# Designing a minibinder for a DUF4404 family protein

The target is a DUF4404 family protein from Oceanospirillales, possibly one domain of a longer chain. Nothing here was tested in a laboratory: the structures are computed, and each effect was called from how a structure prediction model scored the interface.

Target sequence: MPKERLYEQVNNLRKVIEDVEAADECTTAELRQIADEINHTLADPDLEAPSETLLNKLEEEAIRFGESHPAIATAARQVLELLKNIGV

Starting design, an 83-residue minibinder: SDAGLTKEQRIMDKLNIMIILLLIIKLFRAMSKNKSEKELRSILKQIRKYASKLKSKRKKKLMYQVIDILVIIVDLFVEERNN

Predicted structure:
């Protein structure tokens, strides 16, 4: 694959992080771990390293949302279960 | 993962999944901050865009199931807010 496509996707990821306001919602340790996950993906794609930091962050947000919106909590939990099955 | 993918396709799928996870986080945050229905639907559209780029048929199918549930979540949230 041409390096241009890979760098484009890394840049898209960086832009999405900025849009999520990652600095306000993520600790410095979480940002470092996300950067490590990106670097591991780029360095050795044969290691199917999971996106554990992002999945853990999403789980926190979904649980918090479900506590505030009990009628929707089951659906939010189903999203988490499907994402775990994808093997992220 | 699907056995037929090249090394590059697996890398791209992983990066696209990371983008999708961040967008789902953004969606939950946007709902918690009471962002407009238009903004919520725009985030869903972005999630669909990156899901469509997935080369793994298994991951793509599961991600579309995730998207279906996310649509239901947004529909319920908007209905709840209108009441």
């Amino acid at each position: 694959m041409p390096k241009e496509r890979l760098y484009e996707q890394v840049n898209n990821l960086r832009k999405v992080i900025e849009d999520v306001e990652a600095a306000d919602e993520c600790t410095t340790a979480e940002l470092r771990q996300i950067a490590d996950e990106i670097n591991h993906t780029l360095a050795d794609p044969d290691l199917e390293a999971p996106s554990e930091t992002l999945l853990n962050k999403l789980e926190e947000e979904a649980i918090r949302f479900g506590e505030s919106h009990p009628a929707i909590a089951t659906a939010a939990r189903q999203v988490l279960e499907l994402l775990k099955n994808i093997g992220v | 993962s699907d056995a037929g993918l090249t090394k590059e396709q697996r890398i791209m799928d992983k990066l696209n999944i990371m983008i999708i996870l961040l967008l789902i986080i953004k969606l939950f945050r946007a709902m918690s901050k009471n962002k407009s229905e238009k903004e919520l639907r725009s985030i869903l559209k972005q999630i669909r865009k990156y899901a469509s780029k997935l080369k793994s048929k298994r991951k793509k199918k599961l991600m579309y199931q995730v998207i279906d549930i996310l649509v239901i979540i947004v529909d319920l949230f908007v209905e709840e807010r209108n009441n």

The starting design was modelled lying along the target's helices, with its helices 1 and 3 making the contacts. The middle of helix 1 placed the binder's L21, L22, I25 and F28 against a greasy strip that includes the target's V16, L54, L58 and F65. Helix 3 added V66, I69 and I73 against the target's L82, V79 and A75. Charged binder residues worked the edges: K7 and R10 paired with the target's D46, K26 with D19 and R29 with E61. Near the target's C-terminal end, the side chain of binder R58 hydrogen-bonded to the backbone of N85 and I86.

## The greasy face of helix 1

The first mutant carried I25Q and F28D, both on helix 1. It scored far below the starting design, which remained the best design so far. Binder I25 had packed on target K57 and L58, and F28 on L58, A62, F65 and A76. The model could not place the mutant reliably, so its new contacts cannot be read. A likely reason is that polar and charged groups suit this greasy patch poorly.

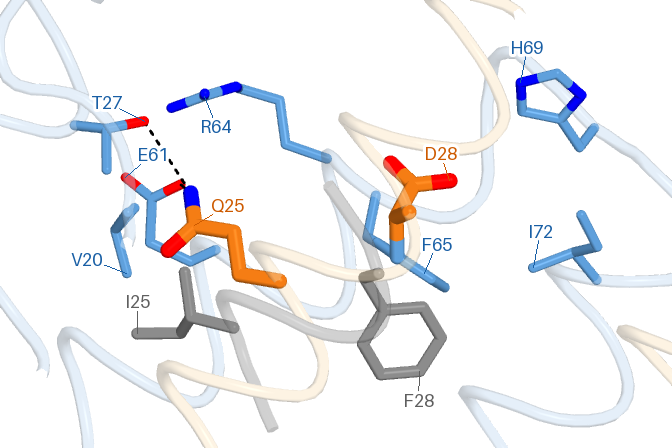
Binder substitutions I25Q and F28D near target E61, F65 and I72, with the old side chains gray, the new ones orange and the target's residues blue. Here and below, any dashes link polar atoms that lie close in one sampled model; a bond that most other predictions lack is treated as absent in the text.

The next mutant combined L21M on helix 1 with F77Y on helix 3. Its score was level with that of the best design so far, which was kept. M21 held target L54 and picked up L55, but lost L83 and V88; Y77 still packed on F65 and H69. Both substitutions preserved much of the original character, a greasy chain in one case and an aromatic ring in the other, which may be why little changed.

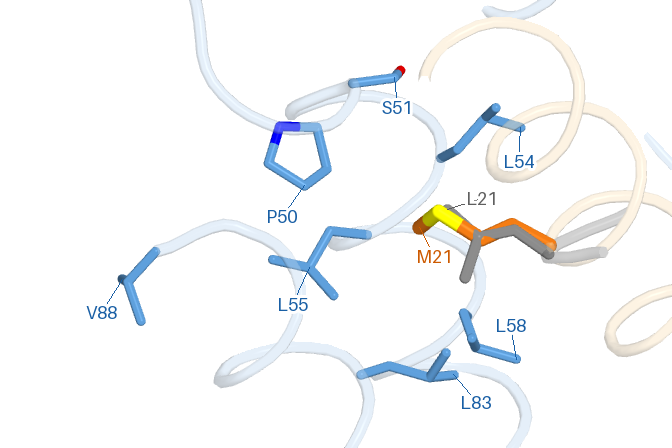
Binder substitution L21M beside target L54, L55, L83 and V88.

I11F and L21S, both on helix 1, came next. This mutant scored below the best design so far and was dropped. F11 exchanged a contact with target P45 for several with L6, T41, L42 and A49, while S21 kept only L54 of its three former partners. Elsewhere, binder R10 lost its salt bridge with D46. Serine's small, polar side chain probably cost packing, though the pair cannot be separated.

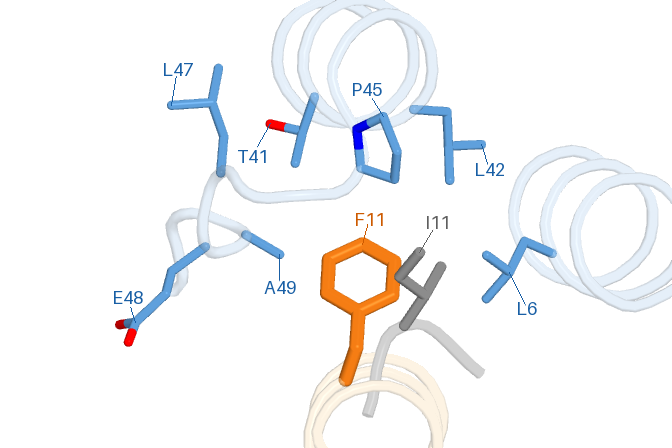
Binder substitution I11F near target L6, T41, L42, P45 and A49.

## The charged edges

R10K and K26D altered two charged positions on helix 1. The mutant scored about level with the best design so far, and neither substitution was carried forward. K10 kept the salt bridge with target D46, as its matching charge would allow. D26 gave up the salt bridge that K26 had made with D19 and found no steady replacement, but binder E8 gained one with R5. That exchange may have balanced the account.

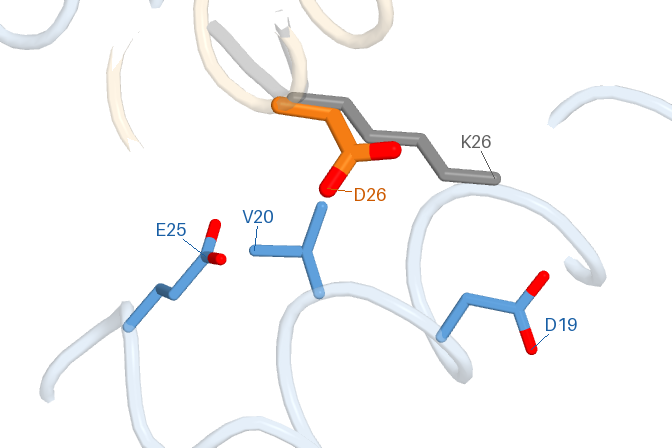
Binder substitution K26D near target D19, V20 and E25.

In the following mutant, M12K and S32E placed charges at two more helix 1 positions. It scored above the best design so far and replaced it, so both substitutions were carried forward. M12 had packed on target M1, L6 and Q9, whereas K12 had no steady partner. S32 had been only marginally near F65, and E32 now packed against it. These contacts do not clearly explain the gain, nor do they show which substitution mattered.

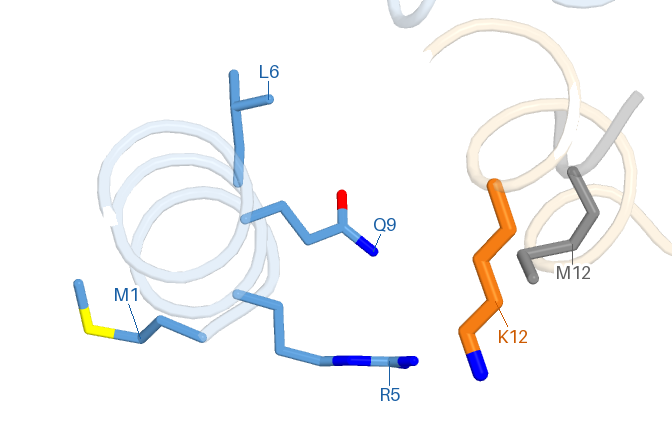
Binder substitution M12K near target M1, R5, L6 and Q9.

K7T, near the start of helix 1, was then paired with E80T, near the end of helix 3. The mutant scored below the best design so far and was set aside. K7 had packed on target P45, which T7 scarcely reached; E80 had hydrogen-bonded to H69, and T80 made no steady contact. Threonine is shorter than either original residue, so lost reach is a plausible cause.

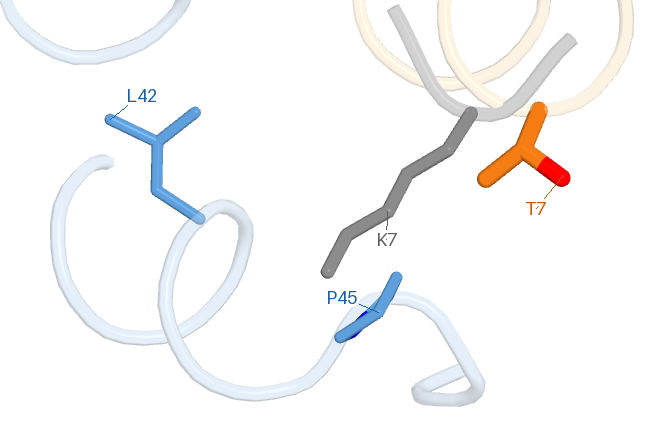
Binder substitution K7T near target L42 and P45.

## Where helices 1 and 3 meet the target's middle

R29W on helix 1 and I73E on helix 3 were tried together. The result scored far below the best design so far, which stood. R29 had formed salt bridges with target E25 and E61, despite sitting near the like-charged K57, and I73 had packed on F65, I72 and A75. No dependable placement emerged for the mutant. Tryptophan cannot replace arginine's charge, and glutamate brings charge to a greasy spot; either could have contributed.

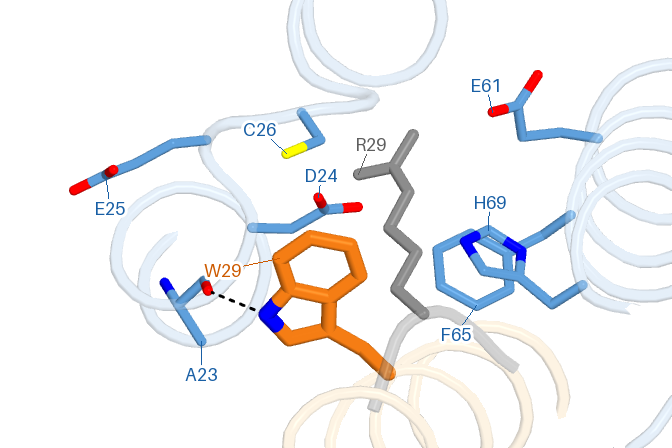
Binder substitution R29W near target E25, E61 and F65.

D2E, in the loop before helix 1, accompanied L22V within that helix. This mutant scored below the best design so far and went no further. E2 no longer sat near target E48, whose charge matches its own. V22 kept I17 and L54, lost A22 and gained L13 and V16, so its own contacts do not explain the drop. Losses elsewhere may: binder R10 lost its salt bridge with D46, and K14 its packing on T41 and its side-chain hydrogen bond to the backbone of A49.

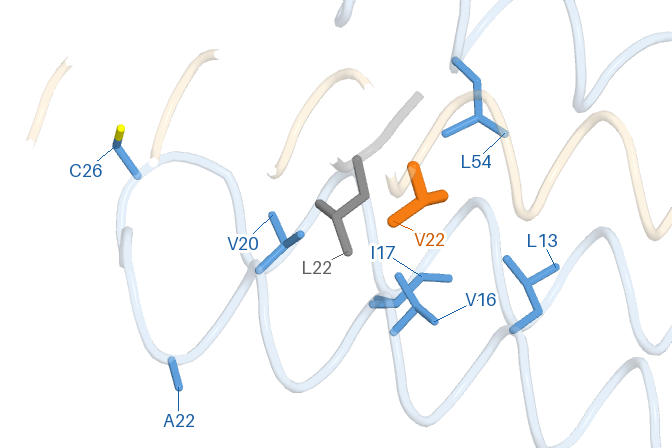
Binder substitution L22V near target L13, V16, I17, A22 and L54.

F28N and E32W changed two neighboring parts of helix 1. Their mutant scored below the best design so far and was not kept. F28 had packed on target L58, F65 and A76; N28 made only marginal contact with E61 and F65. W32 left F65 for R64 and S68. The small, polar asparagine probably could not fill the phenylalanine's place, although W32 may also have played a part.

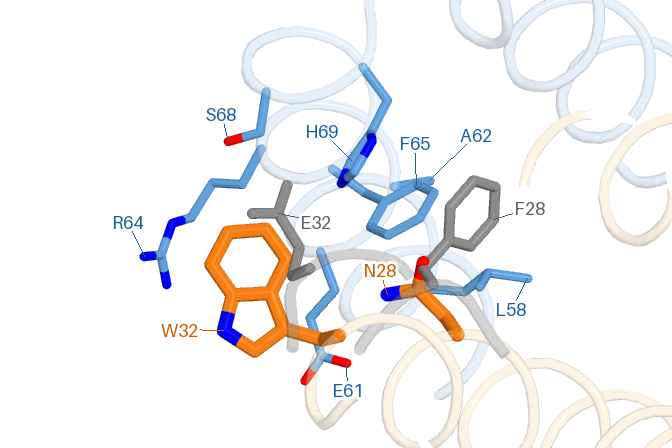
Binder substitutions F28N and E32W near target L58, R64, F65 and S68.

F28L was also tried, alongside L76K on helix 3. Again the score fell below that of the best design so far, which was retained. L28 still packed on target F65, along with E61 and A62, but lost L58 and A76. K76 kept its contact with I72. Leucine is greasy but smaller than phenylalanine and has no aromatic ring, which may explain the lost reach; the effect of K76 remains unresolved.

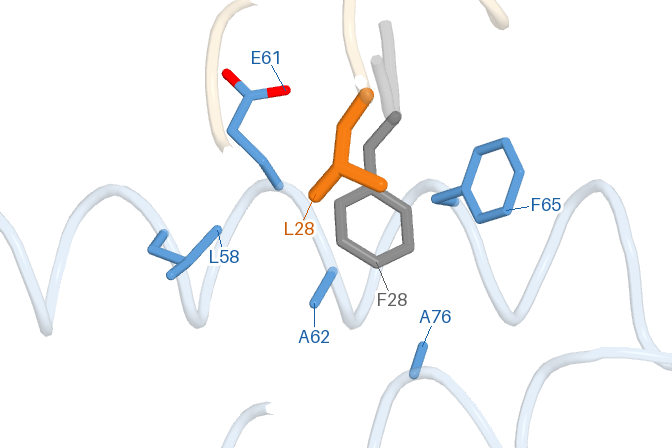
Binder substitution F28L near target L58, E61, A62, F65 and A76.

## The pocket around target S51 and L54

M18H on helix 1 was joined by L70I on helix 3. This mutant scored above the best design so far and took its place, carrying both substitutions forward. M18 had packed on target I34, I38, S51 and L54. H18 kept I38 and L54, added P50, and made a side-chain hydrogen bond to the backbone of S51. I70 still packed on V79. Histidine's ability to pair packing with a polar contact may have helped, but L70I was not tested separately.

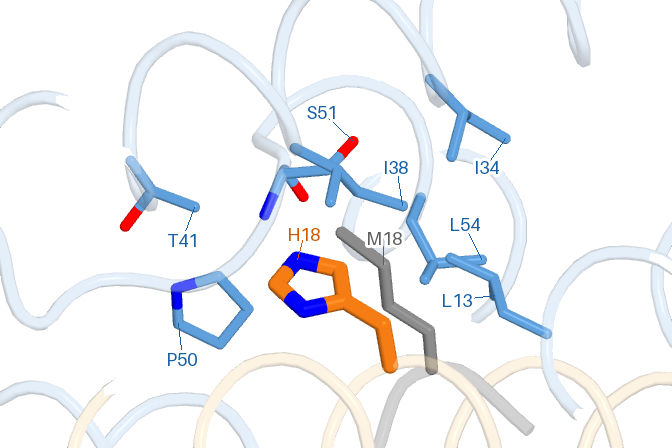
Binder substitution M18H near target I38, P50, S51 and L54.

L21M returned, this time with I24P, also on helix 1. The mutant scored below the best design so far and was rejected. M21 kept all of L21's target contacts, P50, L54, L58 and L83, and added L55. P24 barely met L58 and lost L83. Proline fits poorly inside a helix, so it is the likelier culprit, especially as L21M had been part of a mutant that held level.

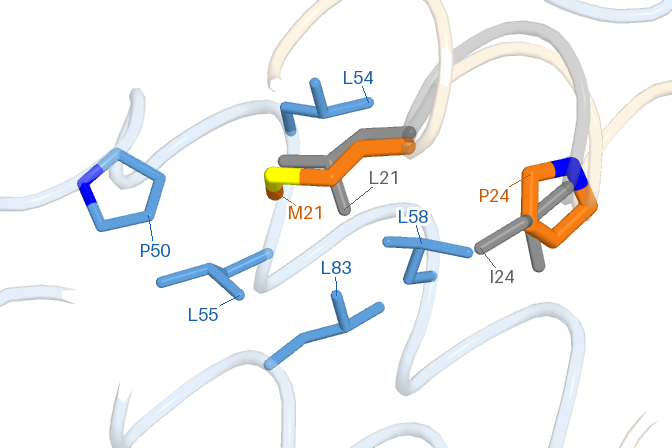
Binder substitutions L21M and I24P near target P50, L54, L55, L58 and L83.

## Helix 2 and the target's C-terminal end

K53F on helix 2 was combined with R58L on helix 3. The score dropped far below that of the best design so far, which was unchanged. K53 had only skirted target E8 and N12, and F53 made no steady contact. R58's side chain had hydrogen-bonded to the backbone of N85, I86 and V88; L58 kept none of this. Leucine's side chain cannot form hydrogen bonds, a probable source of at least some of the loss.

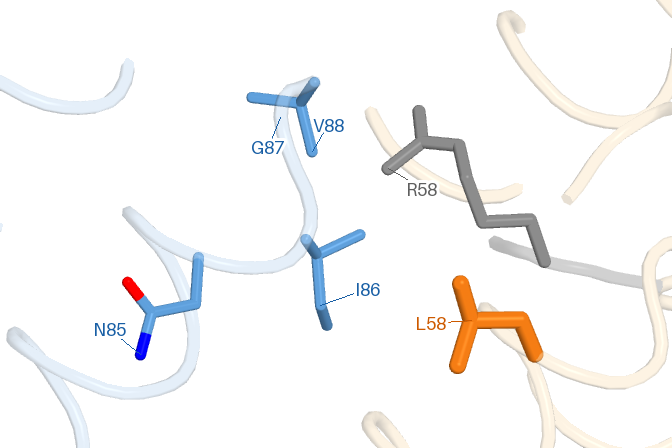
Binder substitution R58L near target N85, I86, G87 and V88.

K53A then appeared with V66I on helix 3. This mutant, too, scored below the best design so far and was discarded. A53 lost the slight contact with target E8 and N12, while I66 packed on L82 and L83 just as V66 had. The contacts offer no convincing reason for the drop.

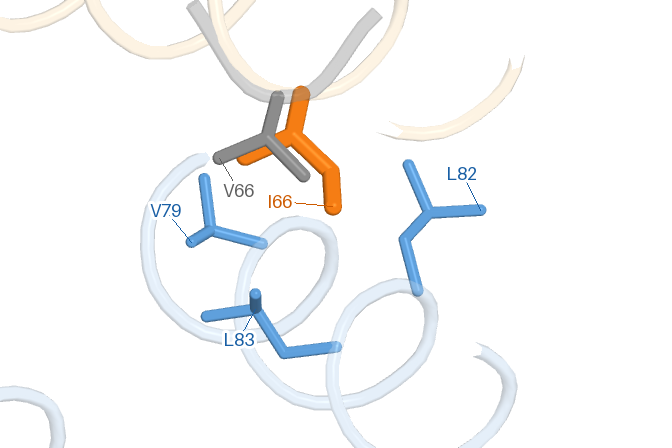
Binder substitution V66I near target V79, L82 and L83.

## The first half of helix 1

E8L and I19L were introduced together on helix 1. The mutant scored far below the best design so far and was abandoned. E8 had packed on target R5 and formed a salt bridge with it, while I19 had packed on N12 and L13. In the new model L8 lay on A22, T27 and L31, and L19 on E37 and I38, so the binder had moved. Losing the negative charge that paired with R5 may have loosened the original placement.

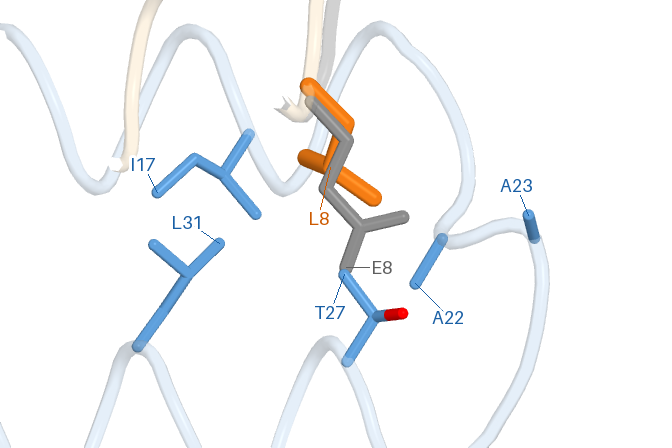
Binder substitution E8L near target A22, T27 and L31, with the old binder laid onto the new pose.

R10L and K12P altered the same stretch. They took the score far below that of the best design so far, which held its place. R10 had formed a salt bridge with target E48, and L10 made no steady contact. K12 had packed on L6 and Q9, but P12 only grazed R5. The loss of R10's charge offers one plausible reason, and proline within the helix may have added to the damage.

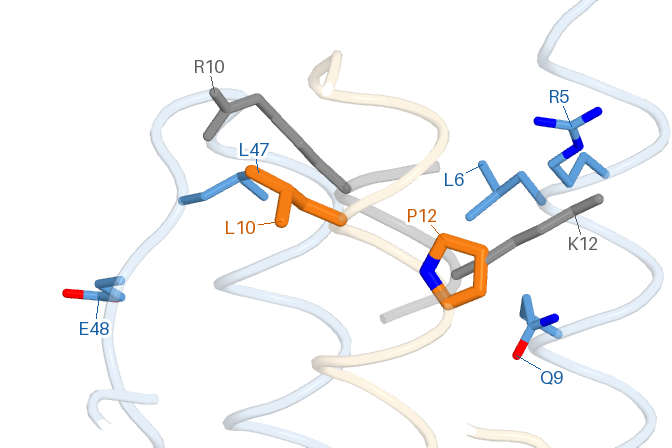
Binder substitutions R10L and K12P near target R5, L6, Q9 and E48.

## The resulting interface

The best design overall carried M12K, S32E, M18H and L70I, and scored far above the starting design. Its predicted interface was confident, and E32 now formed a modelled salt bridge with target R64.

Final design: SDAGLTKEQRIKDKLNIHIILLLIIKLFRAMEKNKSEKELRSILKQIRKYASKLKSKRKKKLMYQVIDIIVIIVDLFVEERNN

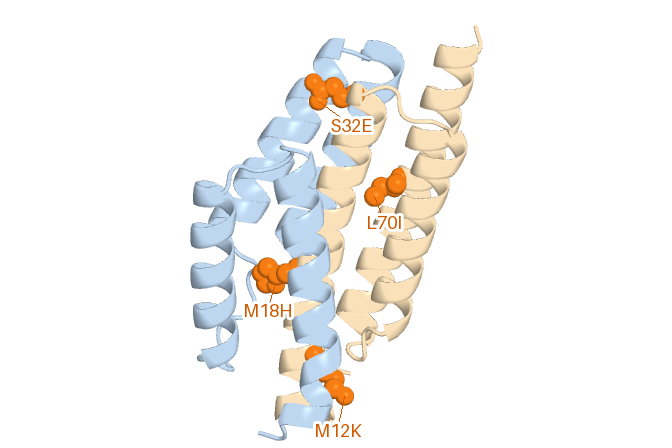
The whole final complex, with the target pale blue, the binder pale orange and the side chains changed from the start shown as orange spheres.

## What this target wants from a binder

The predictions favor a greasy core on helix 1, at binder positions 21, 22, 24, 25 and 28, facing target V16, L54, L58 and F65. Position 28 has the clearest preference: aspartate, asparagine and leucine all came with lower scores, so a large aromatic side chain looks best. Position 21 appears to tolerate methionine, while serine there and proline at 24 are doubtful choices. On helix 3, greasy residues at 66, 69 and 73 suit target L82, V79 and A75.

Around that core, the predictions favor positive charge at position 10, where lysine seemed acceptable and leucine did not, and at 29, near target E25 and E61. They also support glutamate at 8, facing R5, and arginine at 58, reaching the backbone at the target's C-terminal end. Histidine at 18 and the charged residues at 12 and 32 belong to the best design, but their separate contributions are unknown. Since every mutant paired two substitutions, these preferences are best checked one position at a time.